Minibinder substitutions against a WXG100 family protein

The target was a WXG100 family type VII secretion target from the Terrabacteria group.

Target sequence: MTDSGFVLADIDKLVQFEKKSEEAIEEFDAIKKEFERINETLLSKWKGEGADAYRQETDNILANIGGIRDVLDAINNGAVKAIKESYLKLDEELGKFNRTPHVDREDG

Starting binder sequence: DDDEELMKLFEKFLKLNEKFQDQIDEMINDLKIIIRIFKKRKPNEEDIINLMNAIDEVRELRKSLRKVGGILRALLRMIEEEEEKEEE

Backbone model:
Amino acid sequence: MTDSGFVLADIDKLVQFEKKSEEAIEEFDAIKKEFERINETLLSKWKGEGADAYRQETDNILANIGGIRDVLDAINNGAVKAIKESYLKLDEELGKFNRTPHVDREDG
Amino acid sequence: DDDEELMKLFEKFLKLNEKFQDQIDEMINDLKIIIRIFKKRKPNEEDIINLMNAIDEVRELRKSLRKVGGILRALLRMIEEEEEKEEE
């Protein structure tokens, strides 16, 4: 069961990543809201080259949060989901055919 | 009063910015682990590209957060220096 134990540990890491990425996106959204509130107040009063630089970088932050969300969604709903489903199918098939170790049940 | 509220908002954001950068560092490390797992399973090229894009996006976010933090720290230092002059 060494191979199954190794695959299971990988699946645990994928599940942990999926959970941590979802939690991180929620915190990114909270920071985005704080940014928008601070930006509205600050930039109504603050003008000049420093304020322009700040505006540019906060715009970059907002865009990057959106980009990160899109890519993490693609990973979690695509590749991570596919690997988890493949593992579950493999584990189910091994349970059906490998009840006794080294029995050749590959009825090809 | 308005200036004090604004300074509190800057300080709150700077603390969130630092915590955010720590989370970004963890996410980068996690993505590297995921890449190793995908390589063990011989993933298609799209999976690797998506993971590399995620790392790039997270690095760009960290870069922007560091720039904003630097700008806000410089602004707070300037405001504190002006307040010291007025009190003297």

All structures and binding outcomes described here were computed predictions, not measurements.

1. Changing Asp2 to Glu, at the start of the binder's first helix, left predicted binding about the same. Asp2 had only grazed target Lys45, whereas the longer Glu formed a salt bridge with it. That charge pair brought no evident benefit, and the starting design remained the current lead.

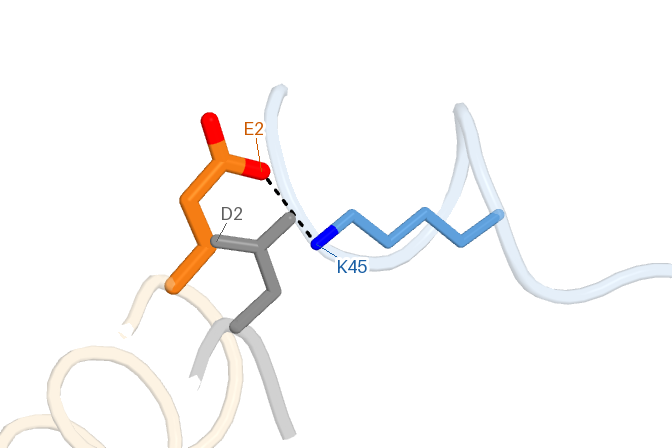
Binder Asp2 to Glu beside target Lys45, with the old side chain in gray, the new one in orange and the target residue in blue. Only one of the repeated predictions is pictured each time, with dashes for its possible hydrogen bonds; the text counts only contacts that most of the models share.

2. Leu31 to Trp, in the first helix, gave a poorer predicted binder than the current lead. Leu31 had rested against target Phe17, but the Trp mutant could not be placed with confidence. The large indole may not have fitted there, although no reliable contacts were available to confirm this.

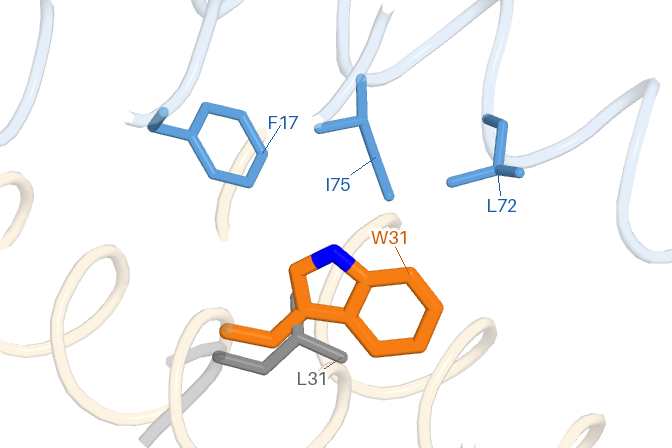
Binder Leu31 to Trp, with target Phe17, Leu72 and Ile75.

3. With Leu61 to Ile, in the second helix, the mutant came out about level with the current lead and was not kept. Ile retained the contacts with target Asn64, Ile65 and Ile68 but lost target Ile61. New packing by binder Phe13 and Phe20 may have offset that loss.

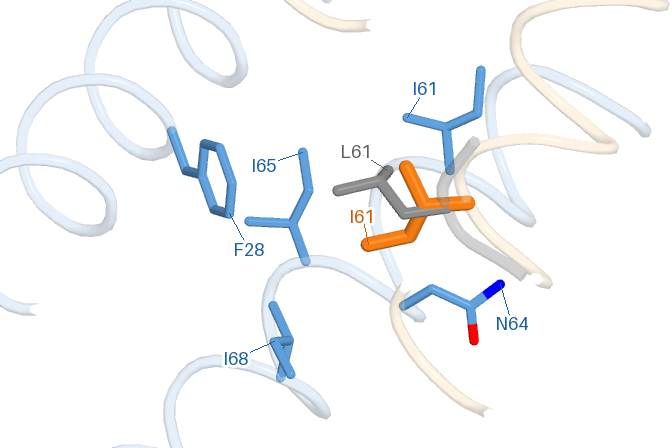
Binder Leu61 to Ile, with target Phe28, Ile61, Asn64, Ile65 and Ile68.

4. Val58 to Phe, in the second helix, produced a far better predicted binder, which became the current lead. Val had touched target Ile68, while Phe reached target Leu72, probably filling hydrophobic space that the smaller side chain could not. The pose also shifted: binder Phe13 gained target Ile31 and binder Phe20 gained target Ala24 and Glu27, though some packing elsewhere was lost.

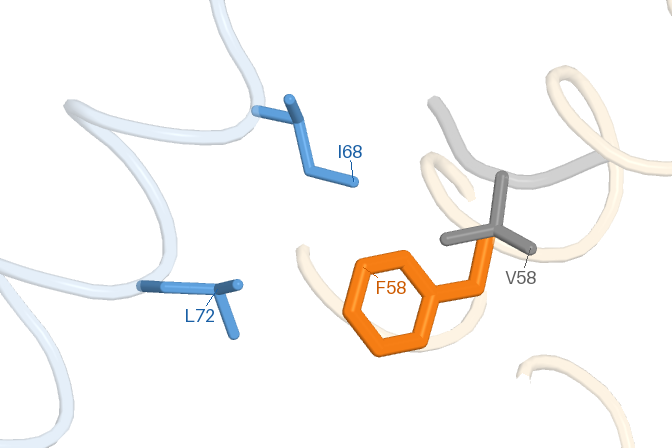
Binder Val58 to Phe, with target Ile68 and Leu72.

5. Ile37 to Tyr, late in the first helix, came out far behind the current lead in the prediction. Ile had lain against target Asp10, Lys13 and Tyr87. The ring kept target Tyr87 but traded the others for target Ile83, and binder Phe13 and Phe20 lost some of their new packing, suggesting that the added bulk disturbed the helix's seating.

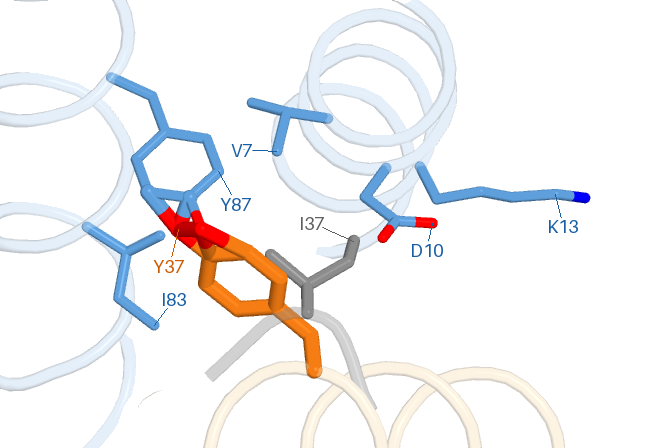
Binder Ile37 to Tyr, with target Asp10, Lys13, Ile83 and Tyr87.

6. A mutant combining Leu9 to Tyr, Ala54 to Arg and Leu61 to Ile was a far poorer predicted binder. In the first helix, Tyr9 exchanged target Arg37 for Thr41 and Leu42. In the second, Arg54 added target Val71, while binder Ile61 lost target Phe28 and Ile65. The pose shifted, and no single substitution could be blamed.

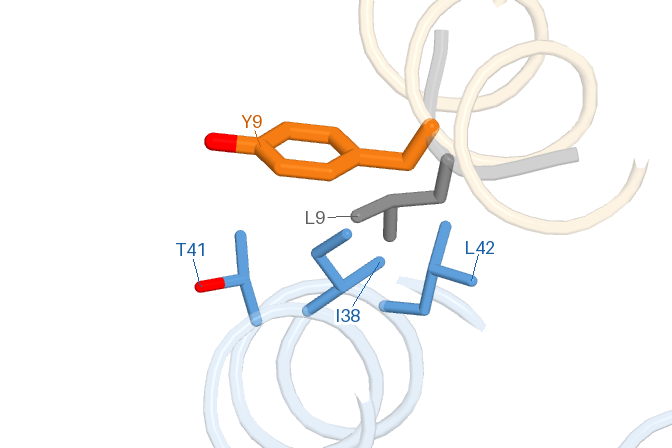
Binder Leu9 to Tyr, with target Ile38, Thr41 and Leu42 and the old binder overlaid on the new pose.

7. Together, Ile24 to Leu, Asn50 to Gln and Glu57 to Tyr came out ahead in the prediction, and this mutant became the current lead. Binder position 24 had no stable target contact before or after. In the second helix, Asn50 had also lacked one, but Gln hydrogen-bonded to the backbone of target Ala74 and Ala79 and touched Ile75. Glu57 had only brushed target Val71, whereas Tyr packed against target Ile68 and Val71 and hydrogen-bonded to the backbone of target Ile65 and Ile68. Longer reach and an uncharged ring beside hydrophobic residues plausibly helped, but none of these substitutions was tested alone.

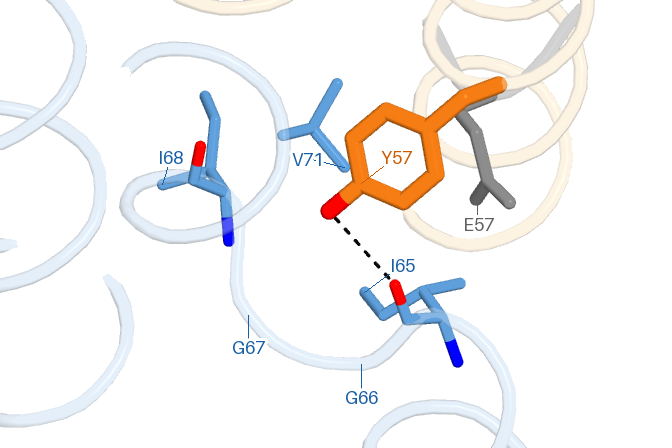
Binder Glu57 to Tyr, with target Ile65, Gly66, Gly67, Ile68 and Val71.

8. Ile34 to Leu, Lys67 to Arg and Val68 to Ala made a poorer predicted binder than the current lead. Leu34 kept target Phe17 but lost Leu14, and Arg67 left target Ile61 for a salt bridge with target Glu57. Val68 had packed against target Phe35 and Ile61, where Ala made only glancing contacts. Each site gave up hydrophobic packing, a likely shared cause.

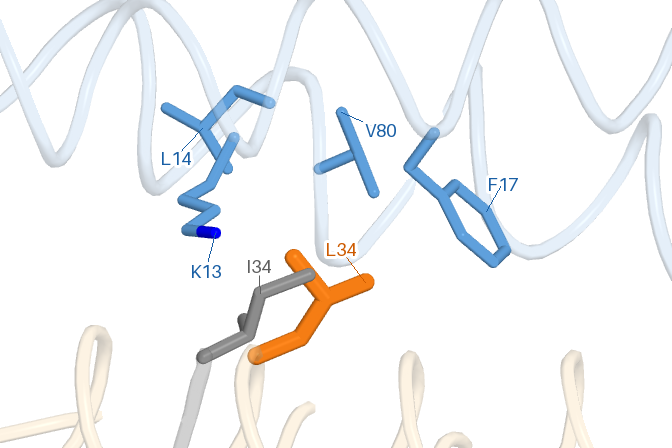
Binder Ile34 to Leu, with target Lys13, Leu14, Phe17 and Val80.

9. The first-helix substitution Leu24 to Phe fell far behind in the prediction. Leu had made no lasting target contact, while Phe reached target Phe28 and Ile68. However, binder Phe13 lost target Ile31 and binder Phe20 lost target Ala24, so the ring may have crowded an already well-packed region.

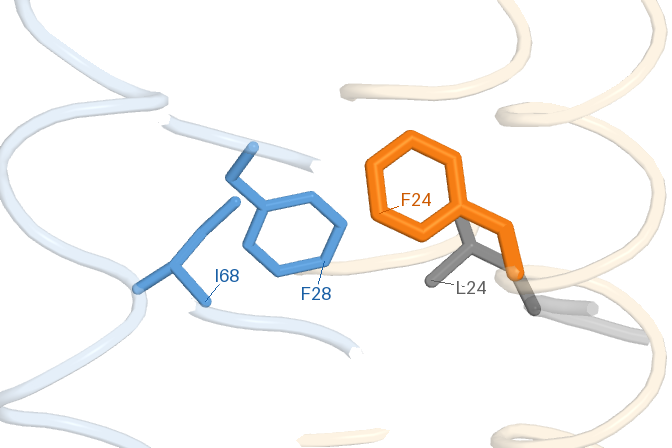
Binder Leu24 to Phe, with target Phe28 and Ile68.

10. The mutant with Ile33 to Leu, Ile37 to Tyr and Asp47 to Asn was a poorer predicted binder. Leu33 still touched target Lys13, and Asn47 still touched target Ala79. Tyr37 lost target Lys13 and Tyr87 while gaining Phe6. Nearby, binder Lys40 lost its salt bridge to target Asp10, and binder Arg41 its hydrogen bond to target Ser86. Tyr37 was a plausible cause, given its result alone in mutant 5.

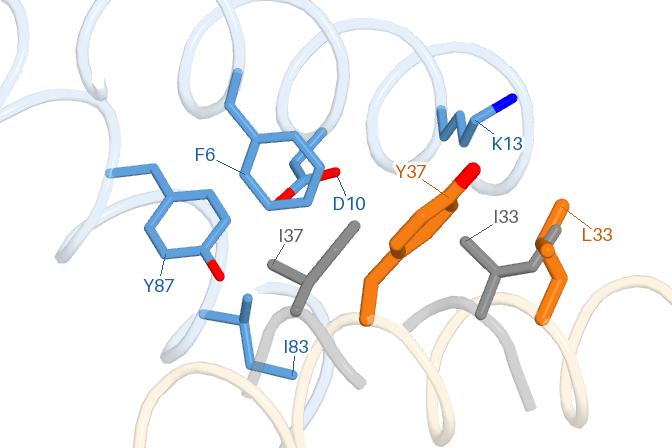
Binder Ile37 to Tyr and Ile33 to Leu, with target Phe6, Asp10, Lys13, Ile83 and Tyr87.

11. On its own, Lys67 to Arg in the second helix came out behind in the prediction. As in mutant 8, packing against target Ile61 gave way to a salt bridge with target Glu57. Both side chains are positive, so the contact made by lysine's aliphatic stem may have been worth more than the new charge pair.

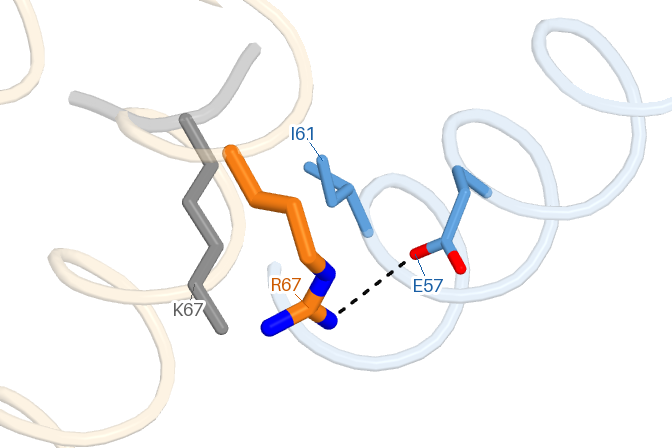
Binder Lys67 to Arg, with target Glu57 and Ile61.

12. Met27 to Lys, midway along the first helix, yielded a poorer predicted binder. Met had nestled among target Phe17, Lys20, Ser21, Ala24 and Leu72. Lys hydrogen-bonded to target Ser21 but packed only against Leu72, suggesting that a charged tip suited this largely nonpolar pocket less well.

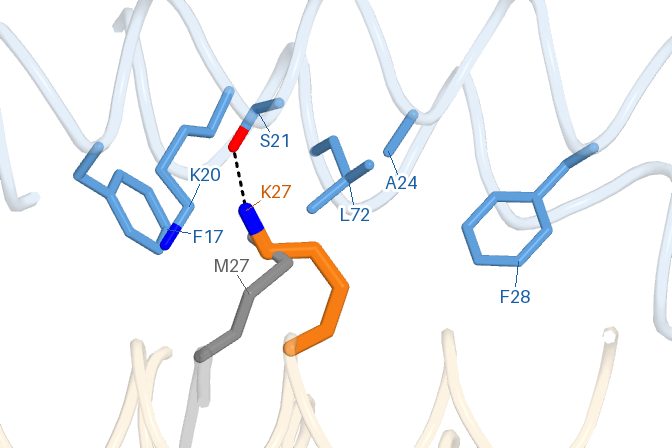
Binder Met27 to Lys, with target Phe17, Lys20, Ser21, Ala24 and Leu72.

13. Combining Leu9 to Val, Ile37 to Thr and Gln50 to Ser put the mutant behind the current lead in the prediction. Val9 packed against target Thr41 and Leu42, whereas Leu had made only faint contacts. Thr37 lost target Tyr87, and Ser50 lost the hydrogen bonds to the backbone of target Ala74 and Ala79. Shorter reach at these two sites may have mattered, though their effects were not separated.

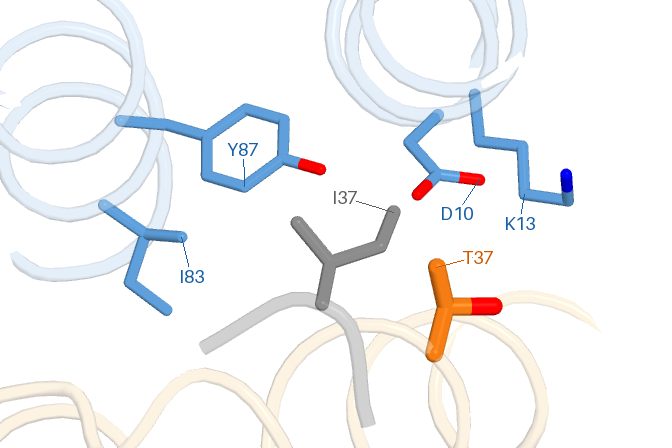
Binder Ile37 to Thr, with target Asp10, Lys13, Ile83 and Tyr87.

14. Ile33 to Gln, Ile34 to Tyr and Glu60 to Ile gave a far poorer predicted binder. Gln33 stayed against target Lys13, and position 60 remained without a stable contact. Tyr34 kept target Leu14 and Phe17, added Lys13 and Val80, and hydrogen-bonded to the target backbone. Binder Lys40 and Arg41, however, lost their polar links to target Asp10 and Ser86. The ring might have displaced this end of the helix, but it was not tested alone.

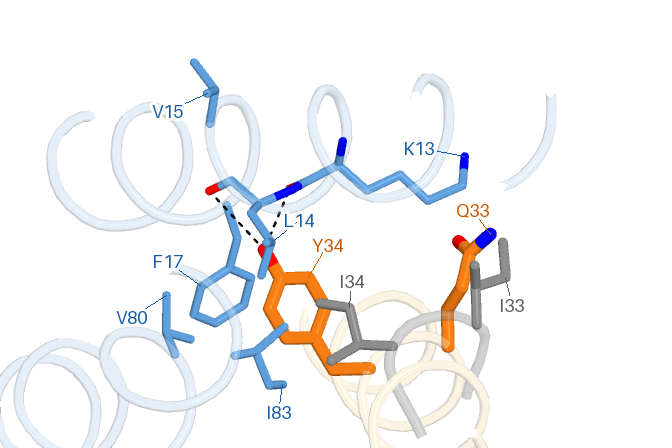
Binder Ile34 to Tyr and Ile33 to Gln, with target Lys13, Leu14, Phe17 and Val80.

15. With Phe20 to Tyr, Met27 to Phe and Phe38 to Lys, all in the first helix, the mutant came out behind in the prediction. Tyr20 lost target Ala24 and gained a hydrogen bond to the backbone of target Glu27. Phe27 kept methionine's partners, and Lys38 still touched target Ile83. These modest contact changes did not clearly explain the result.

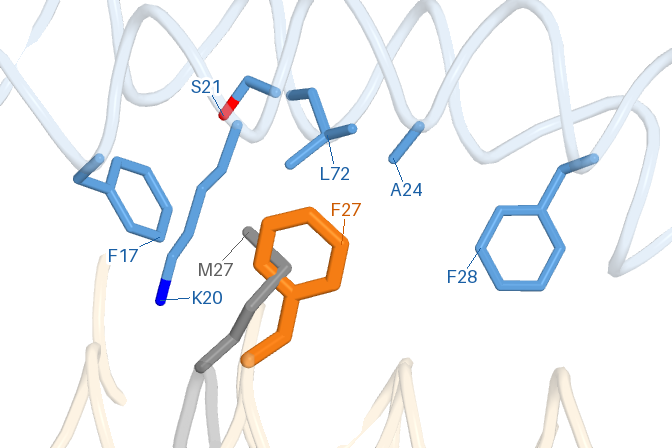
Binder Met27 to Phe, with target Phe17, Lys20, Ser21, Ala24 and Leu72.

16. Asp2 to Leu made no appreciable difference to predicted binding, and the current lead was retained. In that design Asp2 touched target Lys45 and shared a backbone hydrogen bond with it, whereas Leu had no persistent contact. As in mutant 1, this tip of the binder seemed to contribute little.

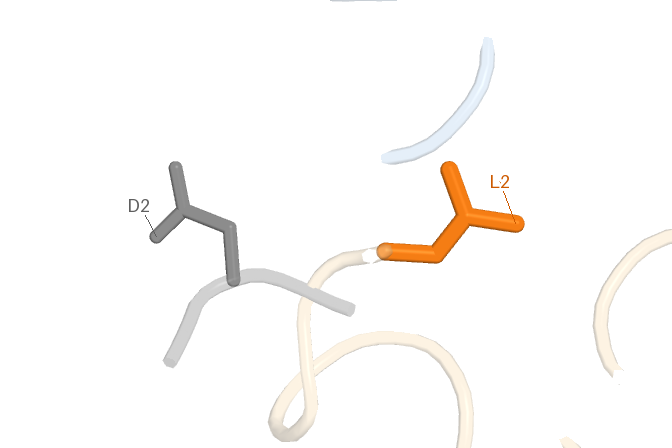
Binder Asp2 to Leu, with the old binder overlaid on the new pose and no target residue near enough to draw.

17. Gln23 to Asn, in the first helix, was about even with the current lead in the prediction and was not carried forward. Packing against target Ala24 was replaced by a hydrogen bond to target Glu27, apparently a fair exchange between similar amides.

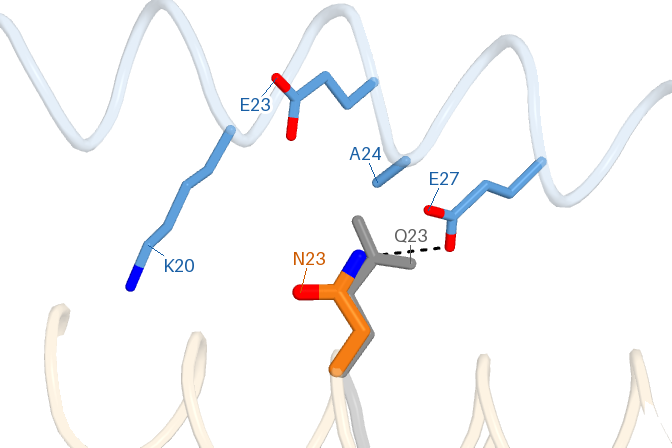
Binder Gln23 to Asn, with target Lys20, Glu23, Ala24 and Glu27.

18. Met27 to Tyr resulted in a far poorer predicted binder. Tyr hydrogen-bonded to the backbone of target Lys20 and reached Phe28, but lost methionine's contacts with target Phe17, Ser21 and Leu72. Taken with the Lys and Phe mutants, this suggested that the pocket preferred a side chain both flexible and nonpolar.

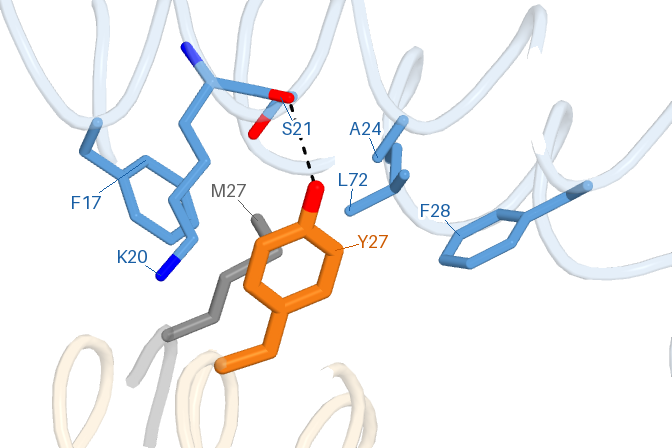
Binder Met27 to Tyr, with target Phe17, Lys20, Ser21, Ala24, Phe28 and Leu72.

The best design overall was mutant 7, carrying Ile24 to Leu, Asn50 to Gln, Glu57 to Tyr and the earlier Val58 to Phe. It was a far better predicted binder than the starting design, and its interface was modelled with confidence.

Final binder sequence: DDDEELMKLFEKFLKLNEKFQDQLDEMINDLKIIIRIFKKRKPNEEDIIQLMNAIDYFRELRKSLRKVGGILRALLRMIEEEEEKEEE

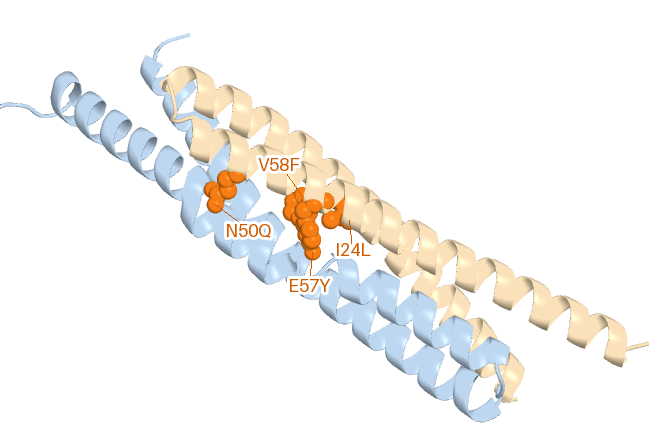
The final complex, with the target in pale blue, the binder in pale orange and side chains that differ from the start as orange spheres.

The predictions favored a long hydrophobic face spanning both binder helices. The clearest gain came from an aromatic Phe58 against target Ile68 and Leu72. Binder Gln50 and Tyr57, which reached the target backbone, were favored as a set with Leu24. On the first helix, the preferred residues were flexible, nonpolar Met27 and aliphatic Leu31, Ile34 and Ile37, while Phe13 and Phe20 covered the target's hydrophobic stretch from Ala24 to Ile38. Near target Ile61, the predictions preferred Lys to Arg at binder position 67, next to a hydrophobic Val68. The evidence for binder Ile34 and Val68 came only from combined substitutions, and binder positions 2 and 23 tolerated the changes tried.

The predictions disfavored the large rings tried at binder positions 24, 27, 31 and 37, and possibly 34, as well as a positive charge at 27. New hydrogen bonds and salt bridges brought no predicted gain when they came at the cost of existing hydrophobic packing.